The target was Testis-expressed protein 101.

Target sequence: MGACRIQYVLLIFLLIASRWTLVQNTYCQVSQTLSLEDDPGRTFNWTSKAEQCNPGELCQETVLLIKADGTRTVVLASKSCVSQGGEAVTFIQYTAPPGLVAISYSNYCNDSLCNNKDSLASVWRVPETTATSNMSGTRHCPTCVALGSCSSAPSMPCANGTTQCYQGRLEFSGGGMDATVQVKGCTTTIGCRLMAMIDSVGPMTVKETCSYQSFLQPRKAEIGASQMPTSLWVLELLFPLLLLPLTHFP

Starting nanobody, numbered sequentially along the chain: EVQLVESGGGLVQPGGSLTLSCAASGSISSFLLMAWYRQAPGKKRELVAEIRSDGSTKYMDSVKGRFTISRDNAKNSVYLQMNSLRAEDTAVYYCAAISRIGPGTGELHWGQGTLVTVSS

Here is the predicted structure of the unmutated complex.
Amino acid sequence: MGACRIQYVLLIFLLIASRWTLVQNTYCQVSQTLSLEDDPGRTFNWTSKAEQCNPGELCQETVLLIKADGTRTVVLASKSCVSQGGEAVTFIQYTAPPGLVAISYSNYCNDSLCNNKDSLASVWRVPETTATSNMSGTRHCPTCVALGSCSSAPSMPCANGTTQCYQGRLEFSGGGMDATVQVKGCTTTIGCRLMAMIDSVGPMTVKETCSYQSFLQPRKAEIGASQMPTSLWVLELLFPLLLLPLTHFP
Amino acid sequence: EVQLVESGGGLVQPGGSLTLSCAASGSISSFLLMAWYRQAPGKKRELVAEIRSDGSTKYMDSVKGRFTISRDNAKNSVYLQMNSLRAEDTAVYYCAAISRIGPGTGELHWGQGTLVTVSS
């Protein structure tokens, strides 16, 4: 049994080694799409190439959609091999209507070409914002969504429920993506939070920066000279209160 | 330029057999991978079987022993022999192919699909 056990151990090791060398690397779909779409749920066609992955890699498909009221939708769509992740489907709404909308879909999977979503119909069921909902006499914001930089940002009336003008820039890298998106418009959120302070979307790293000049722009005749943007004033009040412990109780 | 055309789908009773064919046309250098996928209503498209340029194959677990993938490189065609068909095999079957651009890199092509219905 001793000599036979050694021979069996060697045979098992060789069988394990041979099975290891027979493992086939996955093929994944590969694409990088940056586009402006009127209705990405209906018209977006997610075309792609294929690439053989490194051993142990998964397939991923990720899309981020960003829209302001009355603008086209920015679509950032990525398919690739990735070295990290487990099988998972994720849907995230970072910012919801009224105003700015930002949502993502991500899927990780490990069969060849399994990253095969070809349309955004199930992801982009867009809130149909009527441009009106009695926006006359409401707040106005510069409004644009663009790949790179906005060429113009016309002032647009804000829907009820929006609280401030947002002006920001998103920088994306990873998943075969290297892109910048400029976003301006009415939003329900306070501060630089279009992406809800999340720093990744699927395999993409996200850096969100906002202009500190993105103060609320009140309607013309309703302001009166003494009104300050509420969010800015609240922050200044909170700063002294946060500092009180340092001055009173060192 | 590359087009994939599936044929051979249809209605069949449980336990029956079908052979699907997919013919590639257009400017074709070589294929790194040819495969069959299927999509049932309300489900994601899933790999059924693949065959690579070296002749190696992979099958989804539920079709092993029942389905056989083969390719004819002279005709730029791939076939799926489906035996012992079950109701859960009902789906639209799609041919896919990766045409070589470089080492391990290729252009992905999809056919328009052929319906297979398995019902008594």

All structures and binding effects described here were computed and have yet to be tested by experiment.

The first mutant, E50Y+R52L, underperformed the starting baseline in silico. Both replacements lay in the binder's CDR2, where E50 had hydrogen-bonded to target S112, and R52 had hydrogen-bonded to target Q24 and the N25 backbone while resting against Y27. The mutant could not be placed reliably on the target, so its contacts were unknown. Losing those polar links was a plausible cause, since leucine's side chain cannot hydrogen-bond and tyrosine differs from glutamate in both reach and charge.

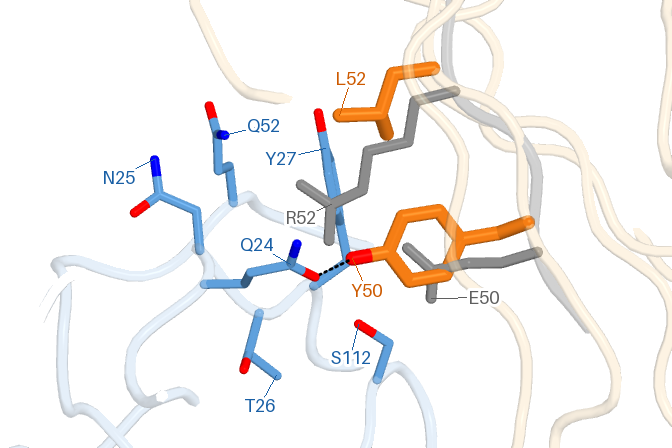
Binder replacements E50Y+R52L near target Q24, N25, Y27 and S112, with old side chains in gray, new ones in orange and target residues in blue. Only one of the repeated predictions is pictured each time, with dashes for its possible hydrogen bonds; the description keeps to bonds found in a majority of the models.

L32F+T105D was a poorer predicted binder than the baseline. Binder L32, in CDR1, had lain against target Y27, while T105, in CDR3, had only grazed target A50 and E51. No dependable binding geometry emerged. A phenyl ring may have crowded Y27, or the new aspartate may have been repelled by E51, but the two effects could not be separated.

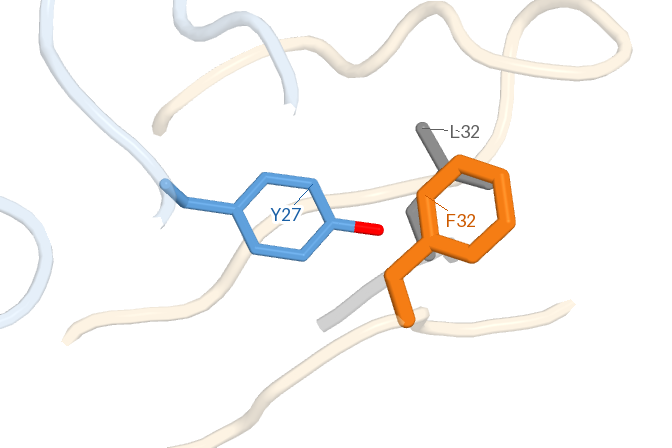
Binder replacement L32F beside target Y27.

The calculation disfavored R52N+S56R. This pair removed the CDR2 arginine that reached target Q24, N25 and Y27 and introduced one at position 56, where serine had made only glancing contact with Q24. The resulting complex was uncertain. Asparagine can hydrogen-bond, but it may have been too short to span the same residues.

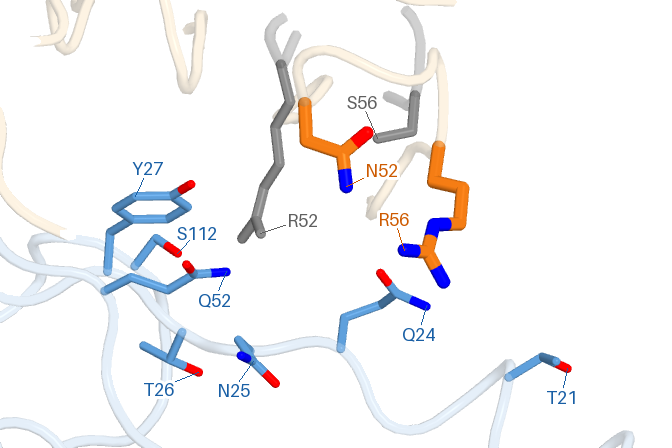
Binder replacements R52N+S56R near target T21, Q24, N25 and Y27.

R52Y+T105N was expected to reduce affinity. In principle, tyrosine at binder position 52 could stack on target Y27, but its single hydroxyl would struggle to reproduce arginine's hydrogen bonds to Q24 and N25. Without a trustworthy model of the complex, a cost from the new asparagine near target A50 and E51 also remained possible.

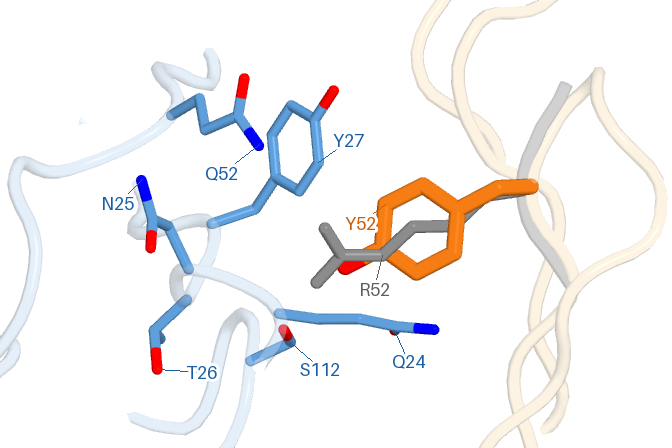
Binder replacement R52Y, laid onto the baseline pose, near target Q24, N25 and Y27.

R52K+G104D was inferior to the baseline by the score. Lysine kept the positive charge at binder position 52 but lacked the flat guanidinium group that suits both hydrogen bonding and contact with a ring such as target Y27. In CDR3, G104 had formed a backbone-to-backbone hydrogen bond with target Q52. The new contacts were unresolved, and the result showed only that keeping the charge at 52 was not enough in this pair.

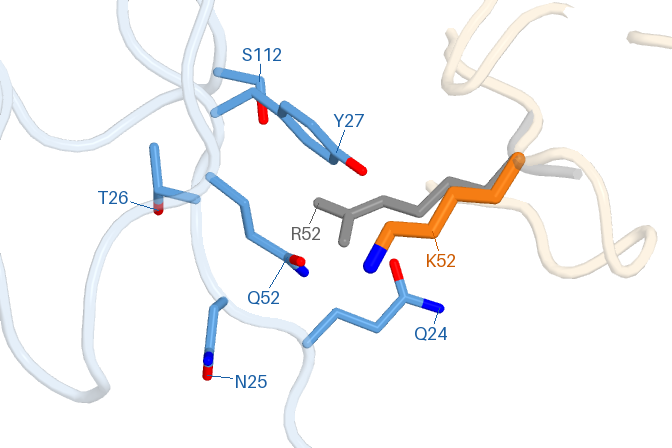
Binder replacement R52K, superimposed on the baseline pose, near target Q24, N25 and Y27.

L33G+G104A underperformed in silico. The CDR1 replacement removed a leucine side chain that had touched target Y27, and the CDR3 replacement added a methyl group where the binder's backbone paired with target Q52. Glycine can adopt backbone angles that strain other residues, so even alanine might have disturbed that pairing. No reliable structure was available to check either explanation.

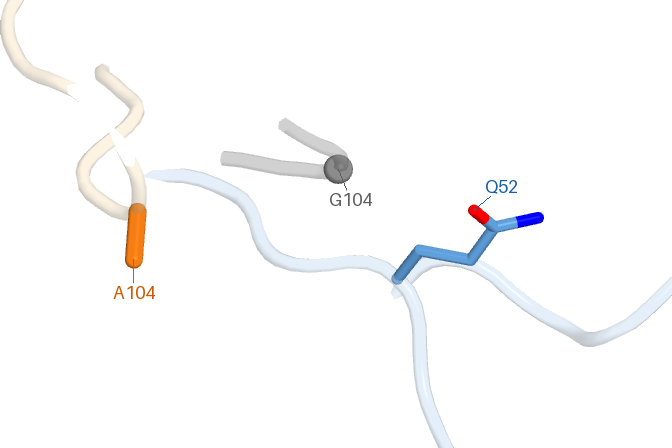
Binder replacement G104A, laid onto the baseline pose, beside target Q52.

E50I+I98W was disfavored by the calculation. Isoleucine could not supply the side-chain hydrogen bond that binder E50 had made with target S112. In CDR3, I98 had nestled among target Y27, A50 and L113, a largely nonpolar patch where tryptophan may have been too bulky. The mutant's orientation on the target remained in doubt.

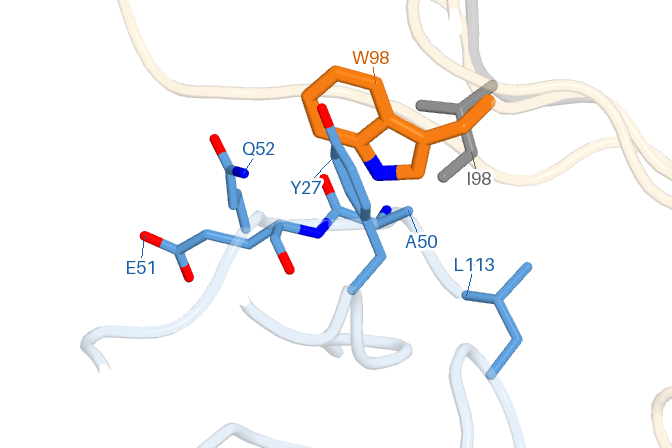
Binder replacement I98W, overlaid on the baseline pose, among target Y27, A50 and L113.

I98D+T105L gave a poorer predicted binder. Aspartate brought a charge to the binder position that had contacted target Y27, A50 and L113, and burying a carboxylate without a partner is usually costly. That seemed a likelier cause than leucine at the lightly engaged position 105, although no convincing complex was obtained and neither replacement was tested alone.

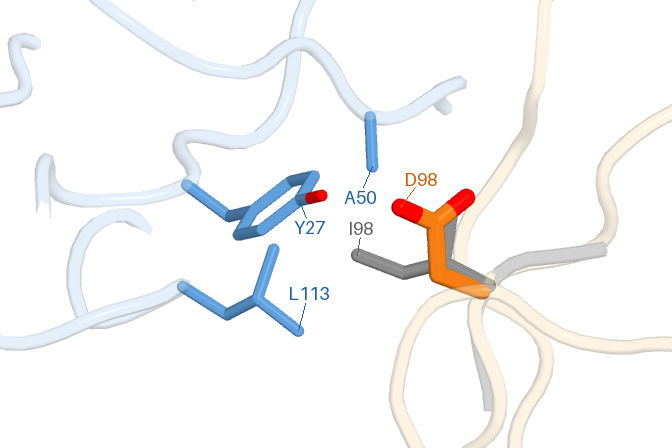
Binder replacement I98D, laid onto the baseline pose, among target Y27, A50 and L113.

L32F+G104L was inferior by the score. It enlarged both the binder residue facing target Y27 and the glycine whose backbone bonded to target Q52, and its binding mode was left undetermined. L32F had now fared poorly with two different partners, as had three different side chains at 104. This suggested limited room or backbone freedom at these sites without establishing it.

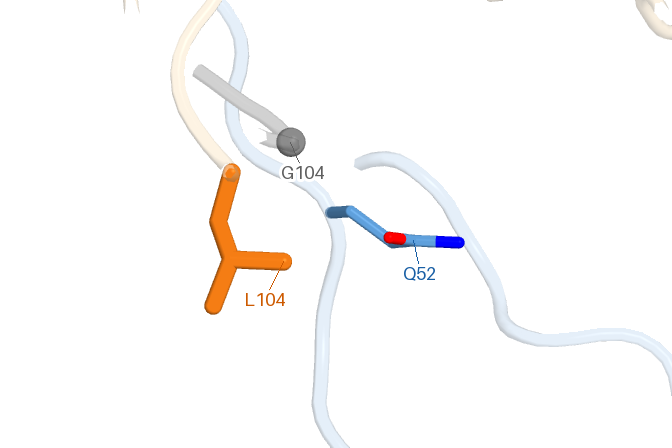
Binder replacement G104L beside target Q52.

With R52E+G104E, affinity was expected to fall. Glutamate reversed the charge at binder position 52 and could not donate a hydrogen bond to the target's N25 backbone. The second glutamate replaced the glycine paired with target Q52, next in sequence to the acidic E51. Lost bonding and charge repulsion were both plausible, but the predicted arrangement was too uncertain to distinguish them.

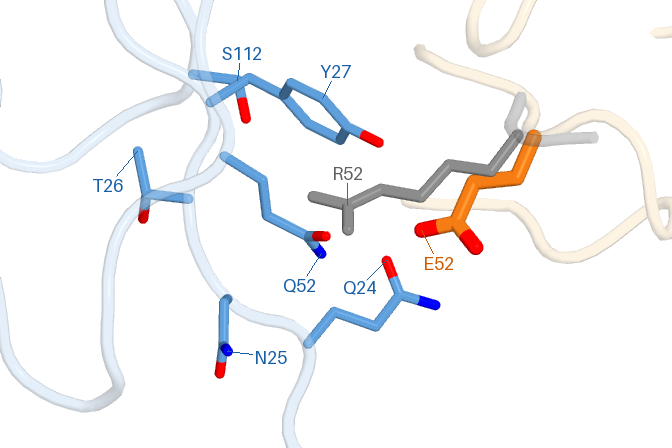
Binder replacement R52E, superimposed on the baseline pose, near target Q24, N25 and Y27.

I101T+T105S outperformed the baseline in silico, and both CDR3 replacements were carried forward. Binder position 101 had no persistent target contact before or after, and S105 brushed target A50 and E51 much as threonine had. Elsewhere, binder framework residue R45 gained packing against target N116. The contacts at the replaced positions did not explain the improvement, though smaller or more polar side chains may have suited the loop's conformation.

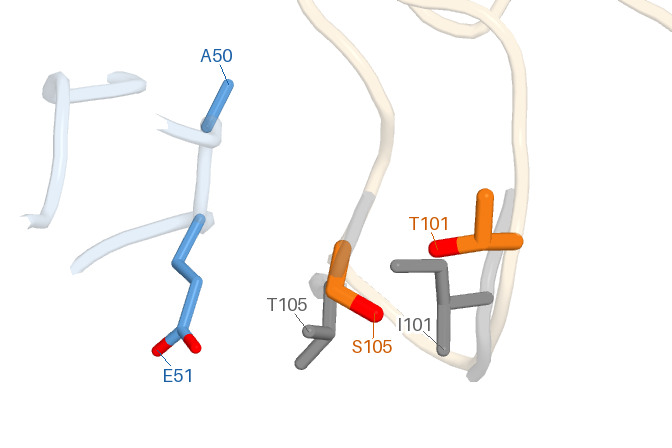
Binder replacements I101T+T105S, shown with target A50 and E51.

Against this new baseline, I98W+L108Y was strongly disfavored by the calculation. Binder I98 had contacted target Y27, A50 and L113, while L108, also in CDR3, had lain against target Q29 and L113. The mutant had no credible placement. Because both original side chains converged on L113, two large aromatic rings may have overfilled the space around it.

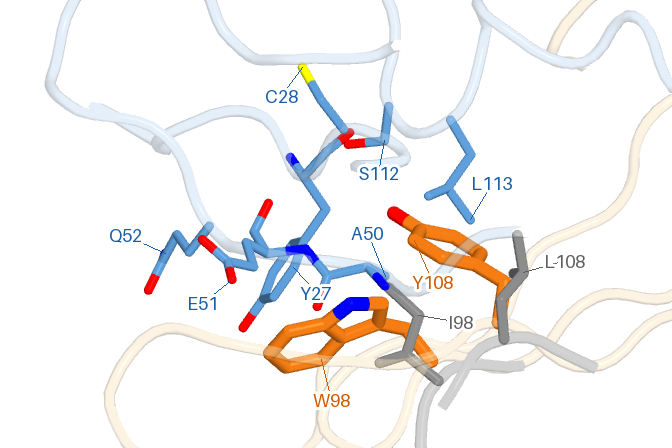
Binder replacements I98W+L108Y, laid onto the baseline pose, near target Y27, A50 and L113.

L32P+I98V was about level with the baseline by the score and was not retained. Binder P32 kept the contact with target Y27. V98, one carbon smaller than isoleucine, still met target Y27 and A50 but no longer reached L113, which binder L33 now touched instead. Compact nonpolar side chains were thus tolerated in this combination, perhaps because L33 made up for the lost contact.

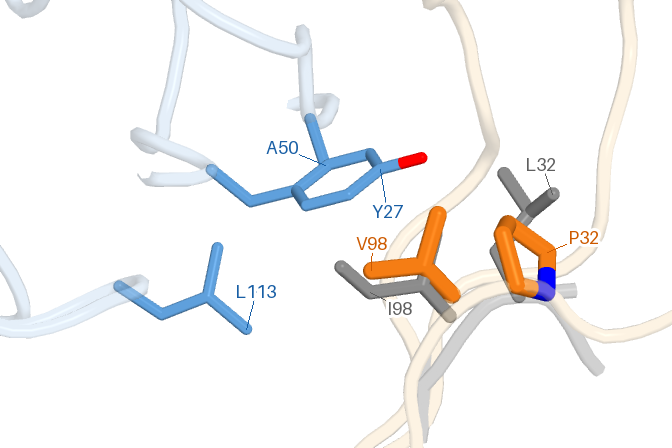
Binder replacements L32P+I98V near target Y27, A50 and L113.

R52N+S56R, this time made on the baseline carrying I101T+T105S, was a much poorer predicted binder. In that baseline, binder R52 had hydrogen-bonded to the target's N25 backbone and leaned on Y27, while S56 had only skimmed target Q24. Once again the new contacts could not be established. In neither background did an arginine at 56 appear to substitute for the one at 52.

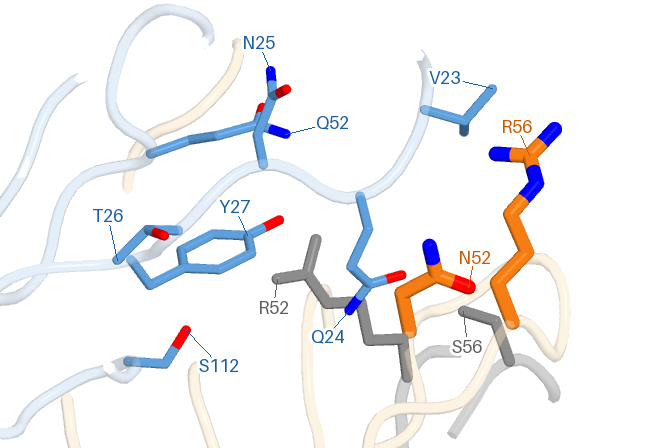
Binder replacements R52N+S56R near target V23, Q24, N25 and Y27.

L32P+P103S underperformed by a wide margin in silico. Binder L32 had rested on target Y27, P103 in CDR3 had made no lasting target contact, and the mutant yielded no well-defined complex. Since L32P had been tolerated alongside I98V, the loss of a loop-stiffening proline at 103 was one possible cause. Alternatively, P32 may have been acceptable only in the company of V98.

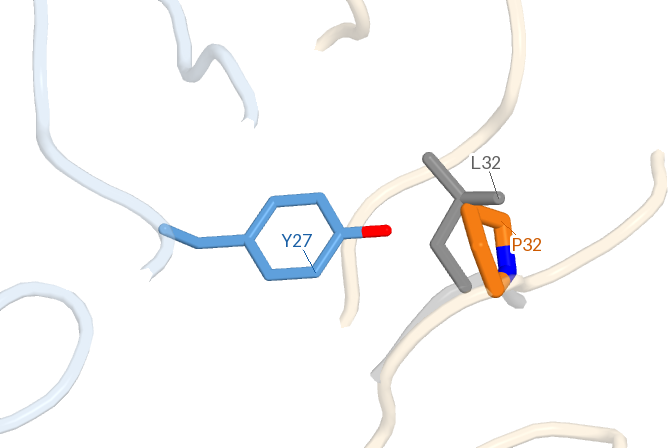
Binder replacement L32P beside target Y27.

L32P+R52N was expected to reduce affinity sharply. It altered two binder residues that had both touched target Y27 and removed the arginine bonded to the target's N25 backbone. The modelled complex was too doubtful to interpret. Every mutant lacking R52 had fallen below its baseline, which pointed to a need for arginine there, although each had carried a second replacement.

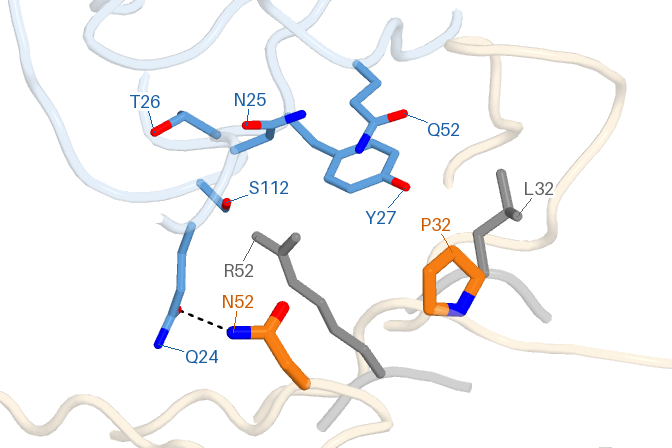
Binder replacements L32P+R52N near target Q24, N25 and Y27.

G102S+L108V was far superior by the score and became the baseline. In the binder's CDR3, L108 had contacted target Q29 and L113, whereas V108 kept L113 and exchanged Q29 for K49 and A50. Position 102 had no stable target contact as either glycine or serine. Elsewhere, binder S105 settled against target E51, and binder L33 lost its contact with target Y27. The shorter, β-branched valine may have let CDR3 lie closer along the target strand from K49 to Q52, but S102 could also have helped by restricting the loop.

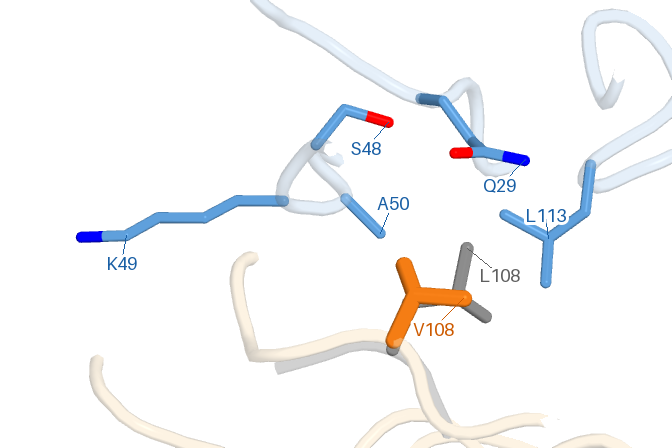
Binder replacement L108V near target Q29, K49, A50 and L113.

The best design overall carried I101T+G102S+T105S+L108V, all in CDR3, and was a far better predicted binder than the starting nanobody, with a confidently modelled interface.

Final sequence: EVQLVESGGGLVQPGGSLTLSCAASGSISSFLLMAWYRQAPGKKRELVAEIRSDGSTKYMDSVKGRFTISRDNAKNSVYLQMNSLRAEDTAVYYCAAISRTSPGSGEVHWGQGTLVTVSS

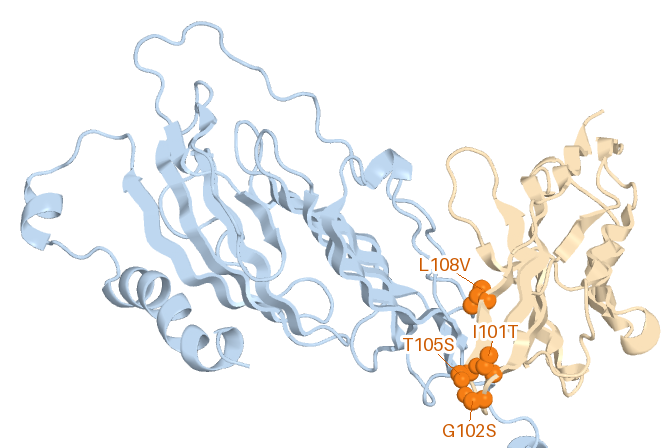
The whole final complex, with the target in pale blue, the binder in pale orange and side chains that differ from the start as orange spheres.

The predictions favored a binder that covered target Y27, A50 and L113 with compact nonpolar side chains. Binder L32 met Y27, I98 touched all three, and V108 covered A50 and L113 along with K49. Beside this patch, binder G104 and G106 formed backbone hydrogen bonds with target Q52 and A50, and the small S105 between them lay against target E51. The preferred loop also held T101, S102 and P103, whose contribution, if any, was probably to its shape.

Polar contacts completed the predicted interface. Binder R52 appeared to need arginine's length and multiple donors, as it rested against target Q24 and Y27 and hydrogen-bonded to S112 and the N25 backbone. Binder E50 also bonded to target S112, binder S56 bonded to target Q24, and binder K58 formed a salt bridge with target D111. From the nanobody framework, Y37 bonded to the target's S112 backbone, L47 touched target D111, and R45 and W110 met target N116.

The calculations favored keeping binder E50, R52, P103 and G104, and avoiding aromatic bulk at 32, 98 and 108 or a negative charge at 98. Because all replacements were made in pairs, these preferences for single positions remained inferences, best supported at R52 and G104.